Scientist: The target is a Rieske (2Fe-2S) protein from a Planctomycetota bacterium, possibly a single domain of it: MPLVRLCSIEEAPAPGKGAHFDVGDGPGIALFNVNGEFRAVEDNCPHMHAPLHDAICARGVITCLWHGWQFDLKTGVSLMSDRIRVKIYDVRLEGNAVFVDVPVSV

The starting design is a 93-residue minibinder: MTPFQRLVRRIEEILAEARRRGARAELIYAEDDVAMAVVRLPNGKTVFVNALREDGKHRIFASTVDAQGNASRMRNFGRDVARLAAYVDRAMQ

How does it sit?

Colleague: Every structure and binding outcome here comes from computation, not experiment. The binder lays four strands against the target. Its I28, Y29, M36 and F48 cover the area around target H47 and H67, and its N50 hydrogen-bonds to target W69 and the H67 backbone. Binder E54 and D55 form salt bridges with target R83, while loop residues S72 and M74 make backbone hydrogen bonds to target Q70.

Scientist: Each trial alters the template, our best binder so far. What about A71P?

Colleague: This loop alanine touches target I56 and T63 and has a backbone hydrogen bond to R59. Proline is computed to be unfavorable. No reliable binding arrangement emerges, so the cause is unclear.

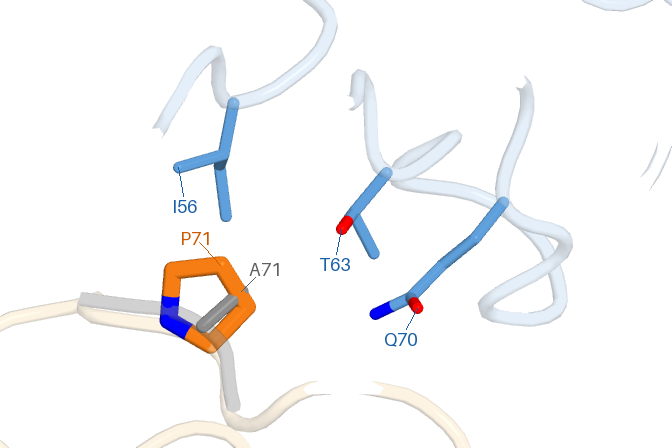
A71P near target I56, T63 and Q70, with the old side chain gray, the new one orange and target residues blue. Each close-up shows one of several predicted models, with close polar atoms joined by dashes; only those that persist from model to model count as bonds in the text.

Scientist: And M74L, in the same loop?

Colleague: The methionine lies against target Q70, L79 and M80. Leucine is expected to reduce affinity. Its placement is uncertain, but a branched side chain may fit less well than flexible methionine.

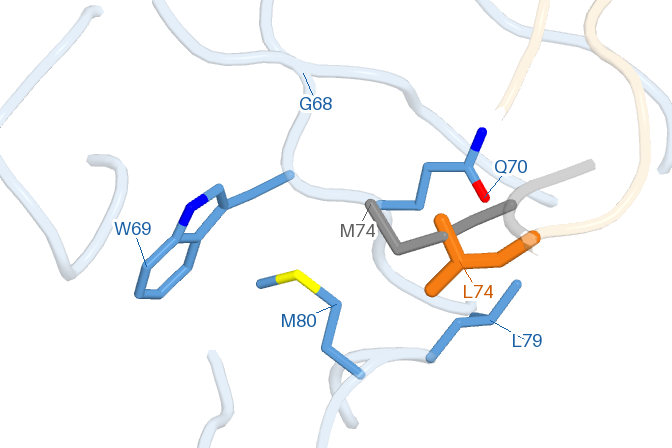
M74L beside target G68, W69, Q70, L79 and M80.

Scientist: What about L52A with G69S?

Colleague: Binder L52 grazes target M80 and S81, and binder G69 grazes target I56. The pair is computed to be unfavorable. There is no dependable structure, and neither substitution can be blamed alone.

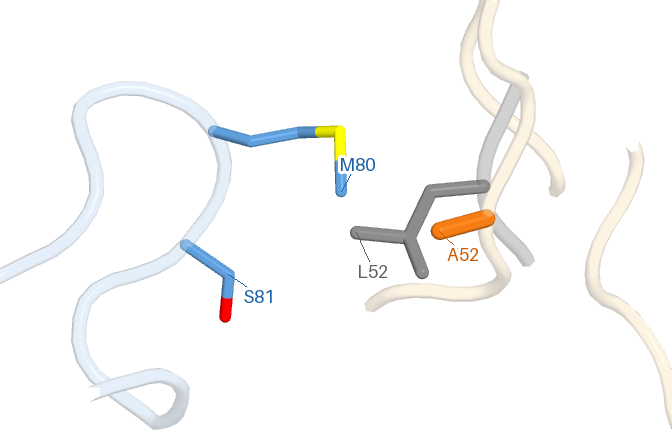
L52A beside target M80 and S81.

Scientist: How does M74P fare?

Colleague: It replaces the methionine that meets target Q70, L79 and M80, and is expected to reduce affinity. The pose is unresolved, but proline lacks an amide hydrogen and restricts the backbone, which could disturb the bond to Q70.

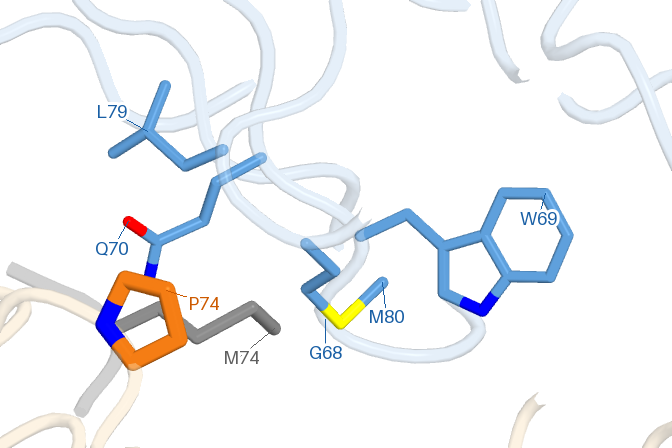
M74P near target Q70, L79 and M80.

Scientist: And M36I together with N50L?

Colleague: Binder M36 rests on target H47 and H67, while N50 bonds to target H67 and W69 and touches M80. The combination is computed to be unfavorable, with no trustworthy pose. Leucine cannot make asparagine's side-chain hydrogen bonds, though either change could be responsible.

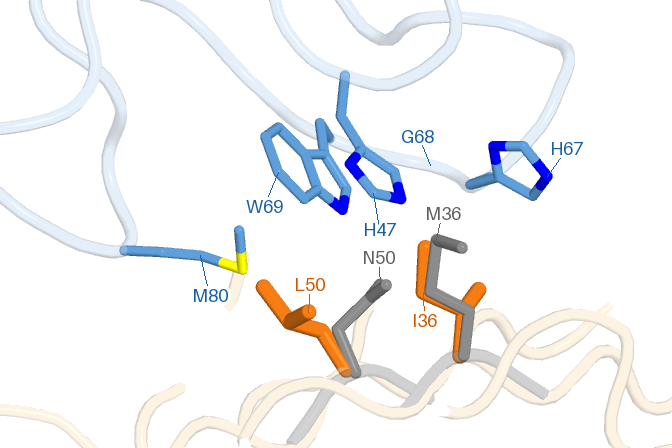
N50L and M36I overlaid on the template's pose, near target H47, H67, W69 and M80.

Scientist: What does F48Y with E54N do?

Colleague: Binder F48 contacts target H67 and G68, and E54 bonds to target S81 and pairs with R83. Together the substitutions are expected to reduce affinity. The new contacts are uncertain. Losing the salt bridge may matter, but this trial does not separate the two changes.

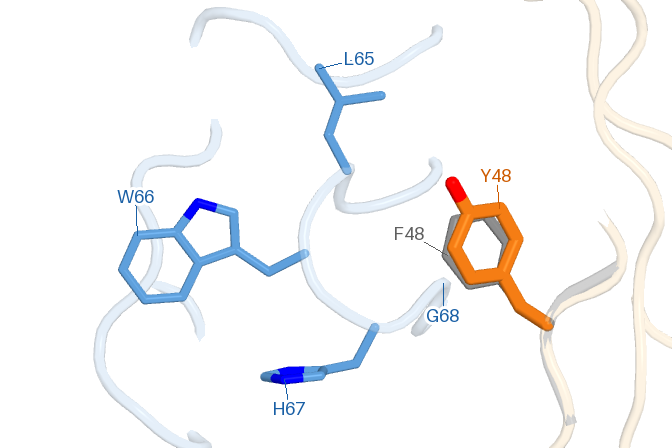
F48Y overlaid on the template's pose, near target L65, W66, H67 and G68.

Scientist: What about S63Y, on the fourth strand?

Colleague: The serine only brushes target G68 and Q70. Tyrosine is computed to be unfavorable. The binder has no clear placement, perhaps because the ring needs more room than is available.

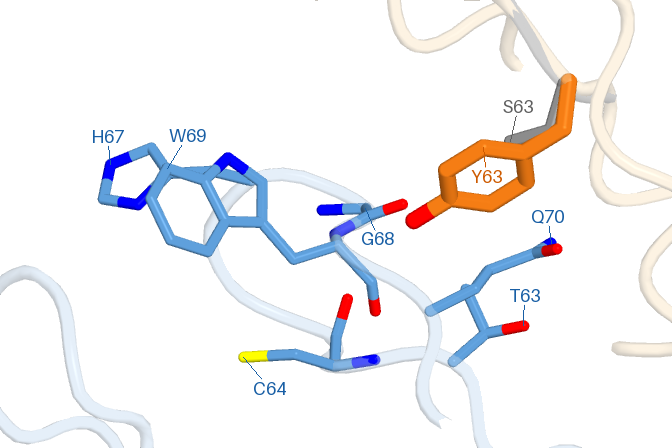
S63Y overlaid on the template's pose, near target T63, G68, W69 and Q70.

Scientist: And S63R?

Colleague: Replacing the same serine beside target G68 and Q70 with arginine is expected to reduce affinity greatly. Again the pose is uncertain. Crowding would fit both results, and arginine may add the cost of burying a charge.

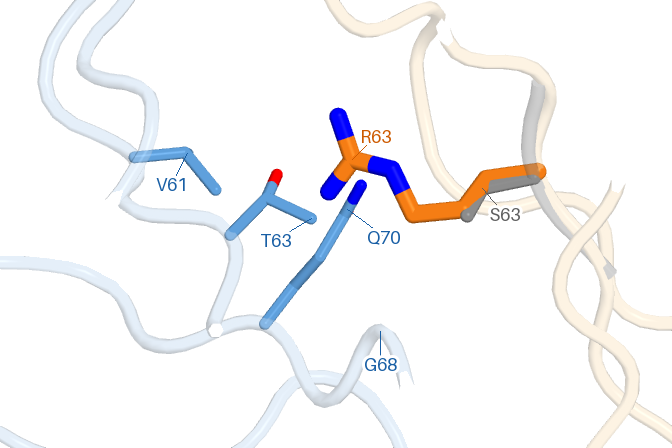
S63R overlaid on the template's pose, near target V61, T63, G68 and Q70.

Scientist: How about Y29L, on the first strand?

Colleague: The tyrosine leans on target H47. Leucine is expected to enhance affinity, and this variant becomes the template. L29 only skims target H47 and M48, but binder E31 gains a hydrogen bond to H47. Removing the ring may let that polar partner approach.

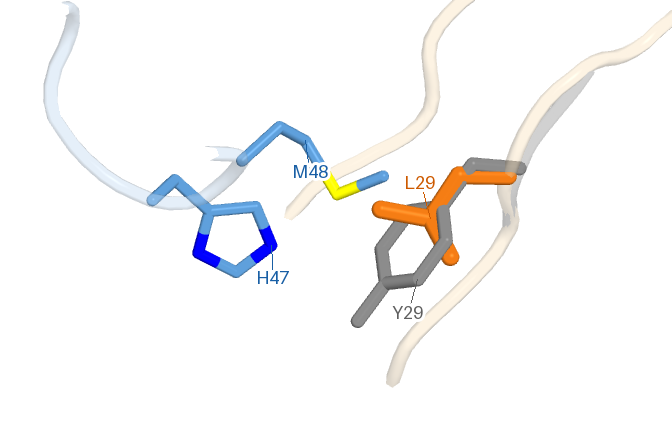
Y29L beside target H47 and M48.

Scientist: What does M74V do on this template?

Colleague: Methionine still contacts target Q70, L79 and M80. Valine is computed to be unfavorable. It keeps those partners and the backbone bond, while binder L52 gains contact with target M80 and binder E54 loses its packing against target R83. These shifts don't clearly explain the result, though valine may fill the site less fully.

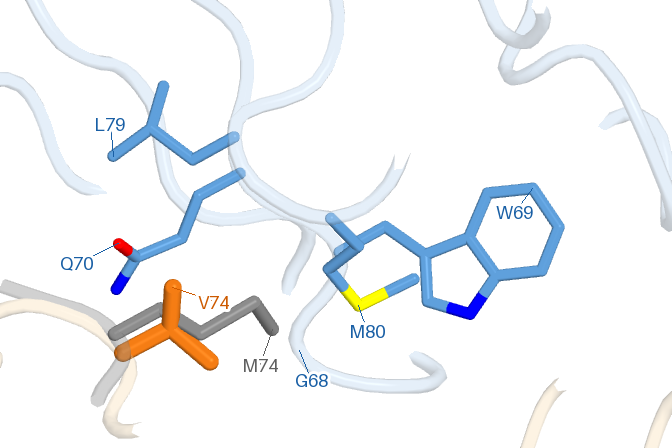
M74V beside target Q70, L79 and M80.

Scientist: And M74A?

Colleague: Trimming the side chain that lies against target Q70, L79 and M80 is expected to reduce affinity sharply. No reliable pose emerges, but a lone methyl group probably gives up most of the packing.

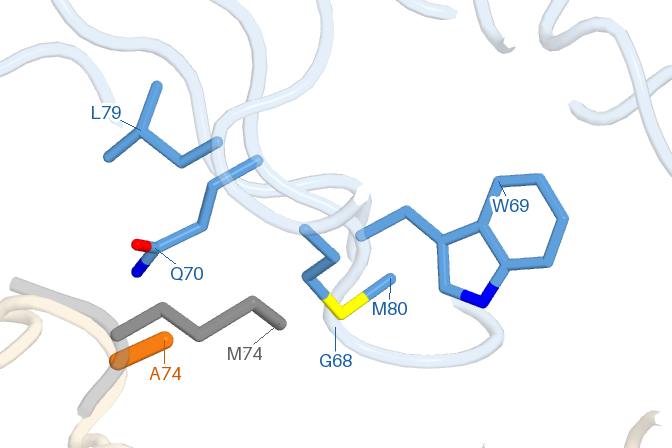
M74A near target Q70, L79 and M80.

Scientist: What about L52E, on the third strand?

Colleague: In this template, the leucine touches target I84. Glutamate is computed to be strongly unfavorable. Its contacts are unknown, although a charge plausibly sits poorly beside the hydrophobic target residues I84 and M80.

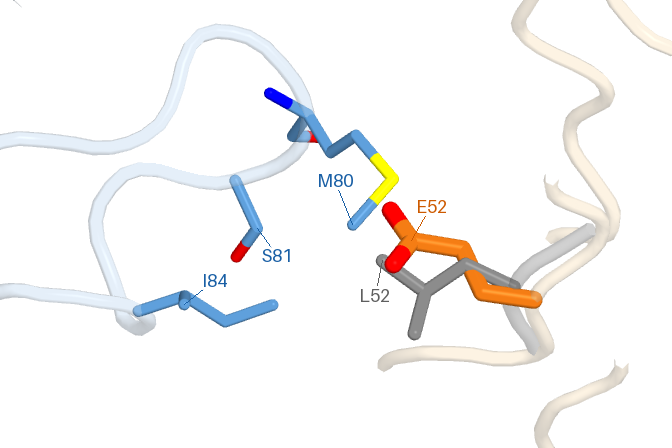
L52E overlaid on the template's pose, near target M80, S81 and I84.

Scientist: And F48Y with G69A?

Colleague: Binder F48 lies against target H67 and G68, and binder G69 just reaches target I56. The pair is expected to enhance affinity greatly, and both enter the template. Y48 keeps the ring's contacts, adds target L65 and hydrogen-bonds to its backbone, while A69 settles against target I56. The added hydroxyl and methyl may each help, but neither is tested alone. The earlier loss with F48Y may therefore reflect E54N or the different template.

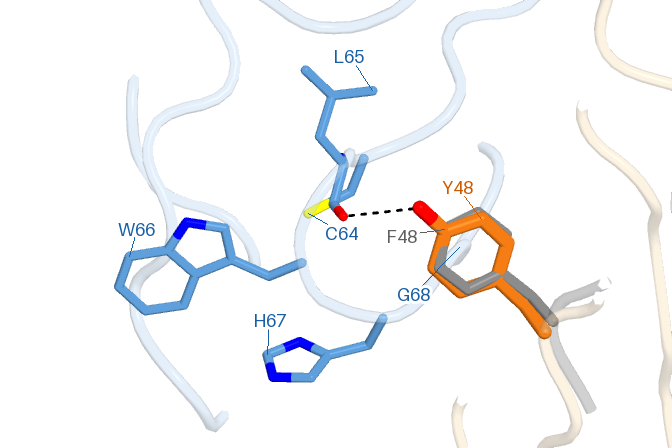
F48Y beside target C64, L65, W66, H67 and G68.

Scientist: How does M36S fare, on the second strand?

Colleague: The methionine now touches target H47, M48, H67 and W69. Serine is computed to be strongly favorable and is carried forward. It retains only H67, and binder E31 loses its bond to target H47. However, binder I28, V34 and V38 gain contacts with target M48, W69 and H67, respectively. A smaller residue may let the surrounding sheet sit closer.

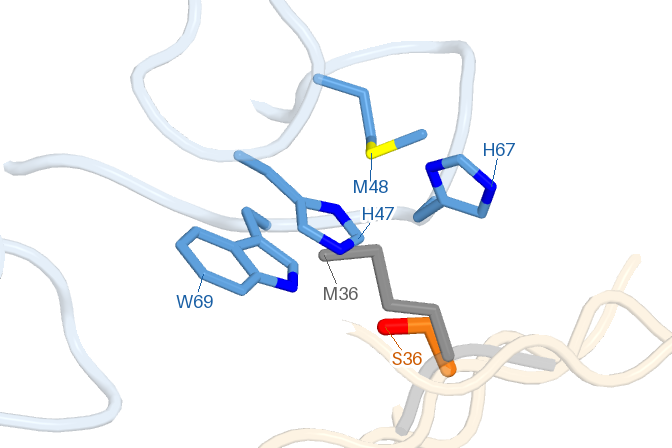
M36S among target H47, M48, H67 and W69.

Scientist: What about A69E?

Colleague: This loop alanine now makes only light contact with target I56. Glutamate is expected to reduce affinity. It rests against I56, while binder I28 loses target M48. Placing a charge against a hydrophobic side chain may cost more than the contact returns.

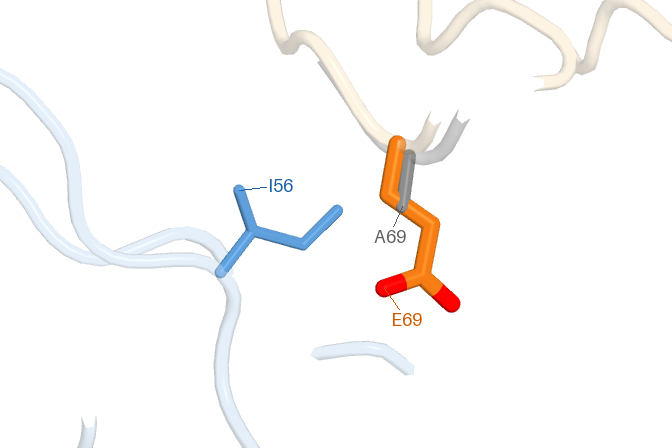
A69E beside target I56.

Scientist: And A71P on the current template?

Colleague: Here the alanine touches target I56 and T63. Proline is expected to leave affinity about unchanged, so the template keeps alanine. P71 contacts target I56 and A58 and makes a backbone hydrogen bond to R59, perhaps an even trade for T63. Since it is unfavorable in the starting design, its effect seems to depend on the rest of the binder.

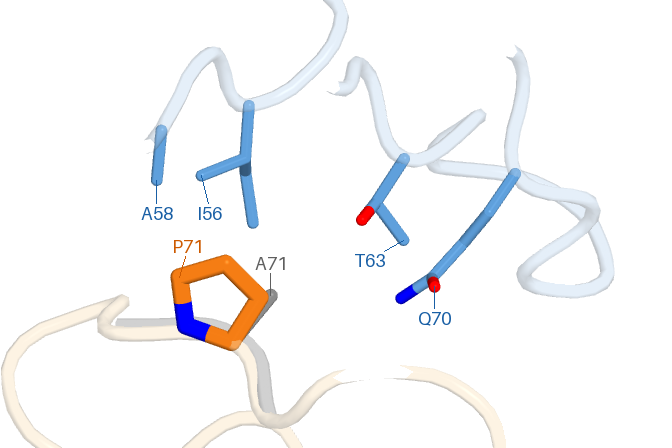
A71P near target I56, A58, T63 and Q70.

Scientist: What does S36D do?

Colleague: The serine touches target H67. Aspartate is computed to be unfavorable. It keeps that contact and adds hydrogen bonds to target H47 and W69, but binder N50 loses its bond to W69, and binder I28 loses target M48 and H67. The new bonds seem to come at the expense of a better overall fit.

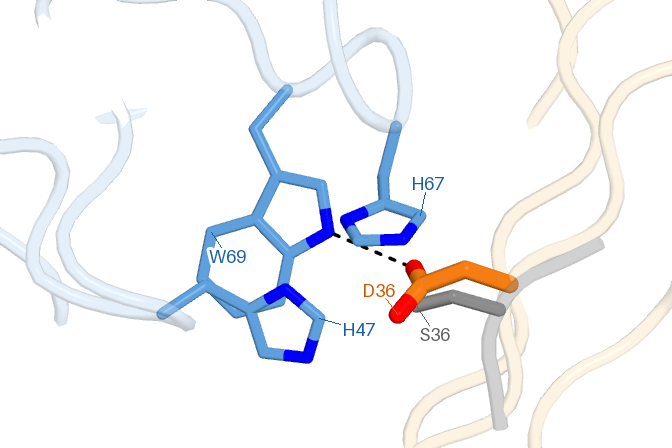
S36D beside target H47, H67 and W69.

Scientist: How about I28L?

Colleague: This first-strand isoleucine contacts target M48 and H67. Leucine is computed to be roughly neutral and is not adopted. It keeps only M48, suggesting that this position's contact with H67 is dispensable.

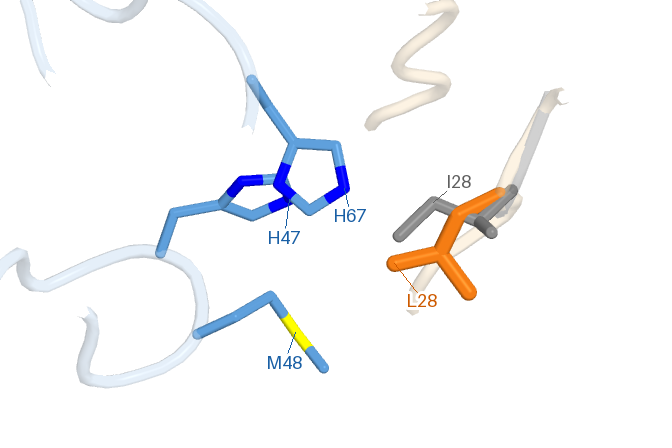
I28L near target H47, M48 and H67.

Scientist: And N50I?

Colleague: The asparagine bonds to target W69 and the H67 backbone and touches M80. Isoleucine is expected to reduce affinity greatly, with no dependable pose. Its side chain cannot make those hydrogen bonds, which probably leaves polar groups on the target unsatisfied. That also fits the earlier pair containing N50L.

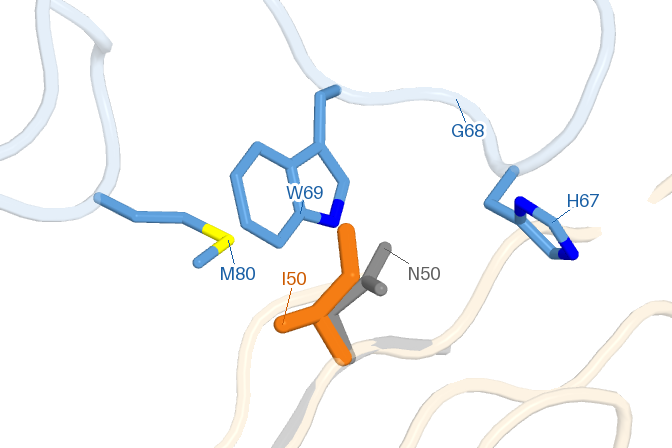
N50I overlaid on the template's pose, near target H67, G68, W69 and M80.

Scientist: Which design is best overall?

Colleague: The one carrying Y29L, M36S, F48Y and G69A, which together are expected to enhance affinity greatly over the start. Its interface is predicted with confidence, and its sequence is: MTPFQRLVRRIEEILAEARRRGARAELILAEDDVASAVVRLPNGKTVYVNALREDGKHRIFASTVDAQANASRMRNFGRDVARLAAYVDRAMQ

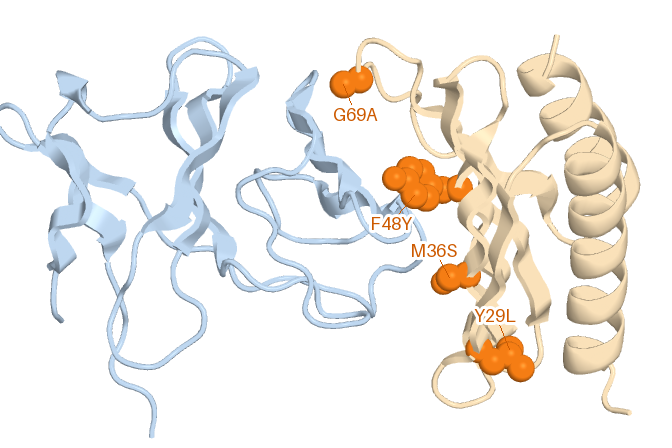
The final complex, with the target pale blue, the binder pale orange and side chains that differ from the start as orange spheres.

Scientist: So what does this target want from a binder?

Colleague: The predictions favor a close-fitting sheet with well-placed hydrogen bonds. That means asparagine at binder position 50 for target H67 and W69, and a small serine at 36, with hydrophobic neighbors at 28, 34 and 38 reaching target M48, W69 and H67. Leucine is preferred to tyrosine at 29. Tyrosine at 48, bonding to the target L65 backbone, is favored jointly with alanine at 69, near target I56. At 74, methionine suits target Q70, L79 and M80 better than any replacement tried. The best design also keeps acidic residues at 54 and 55 beside target S81 and R83.

The predictions argue against bulk at binder position 63, negative charge at 36, 52 or 69, a hydrophobic replacement at 50, and shortening, branching or proline at 74. They also caution against adding contacts at one position when the price is a poorer fit for its neighbors.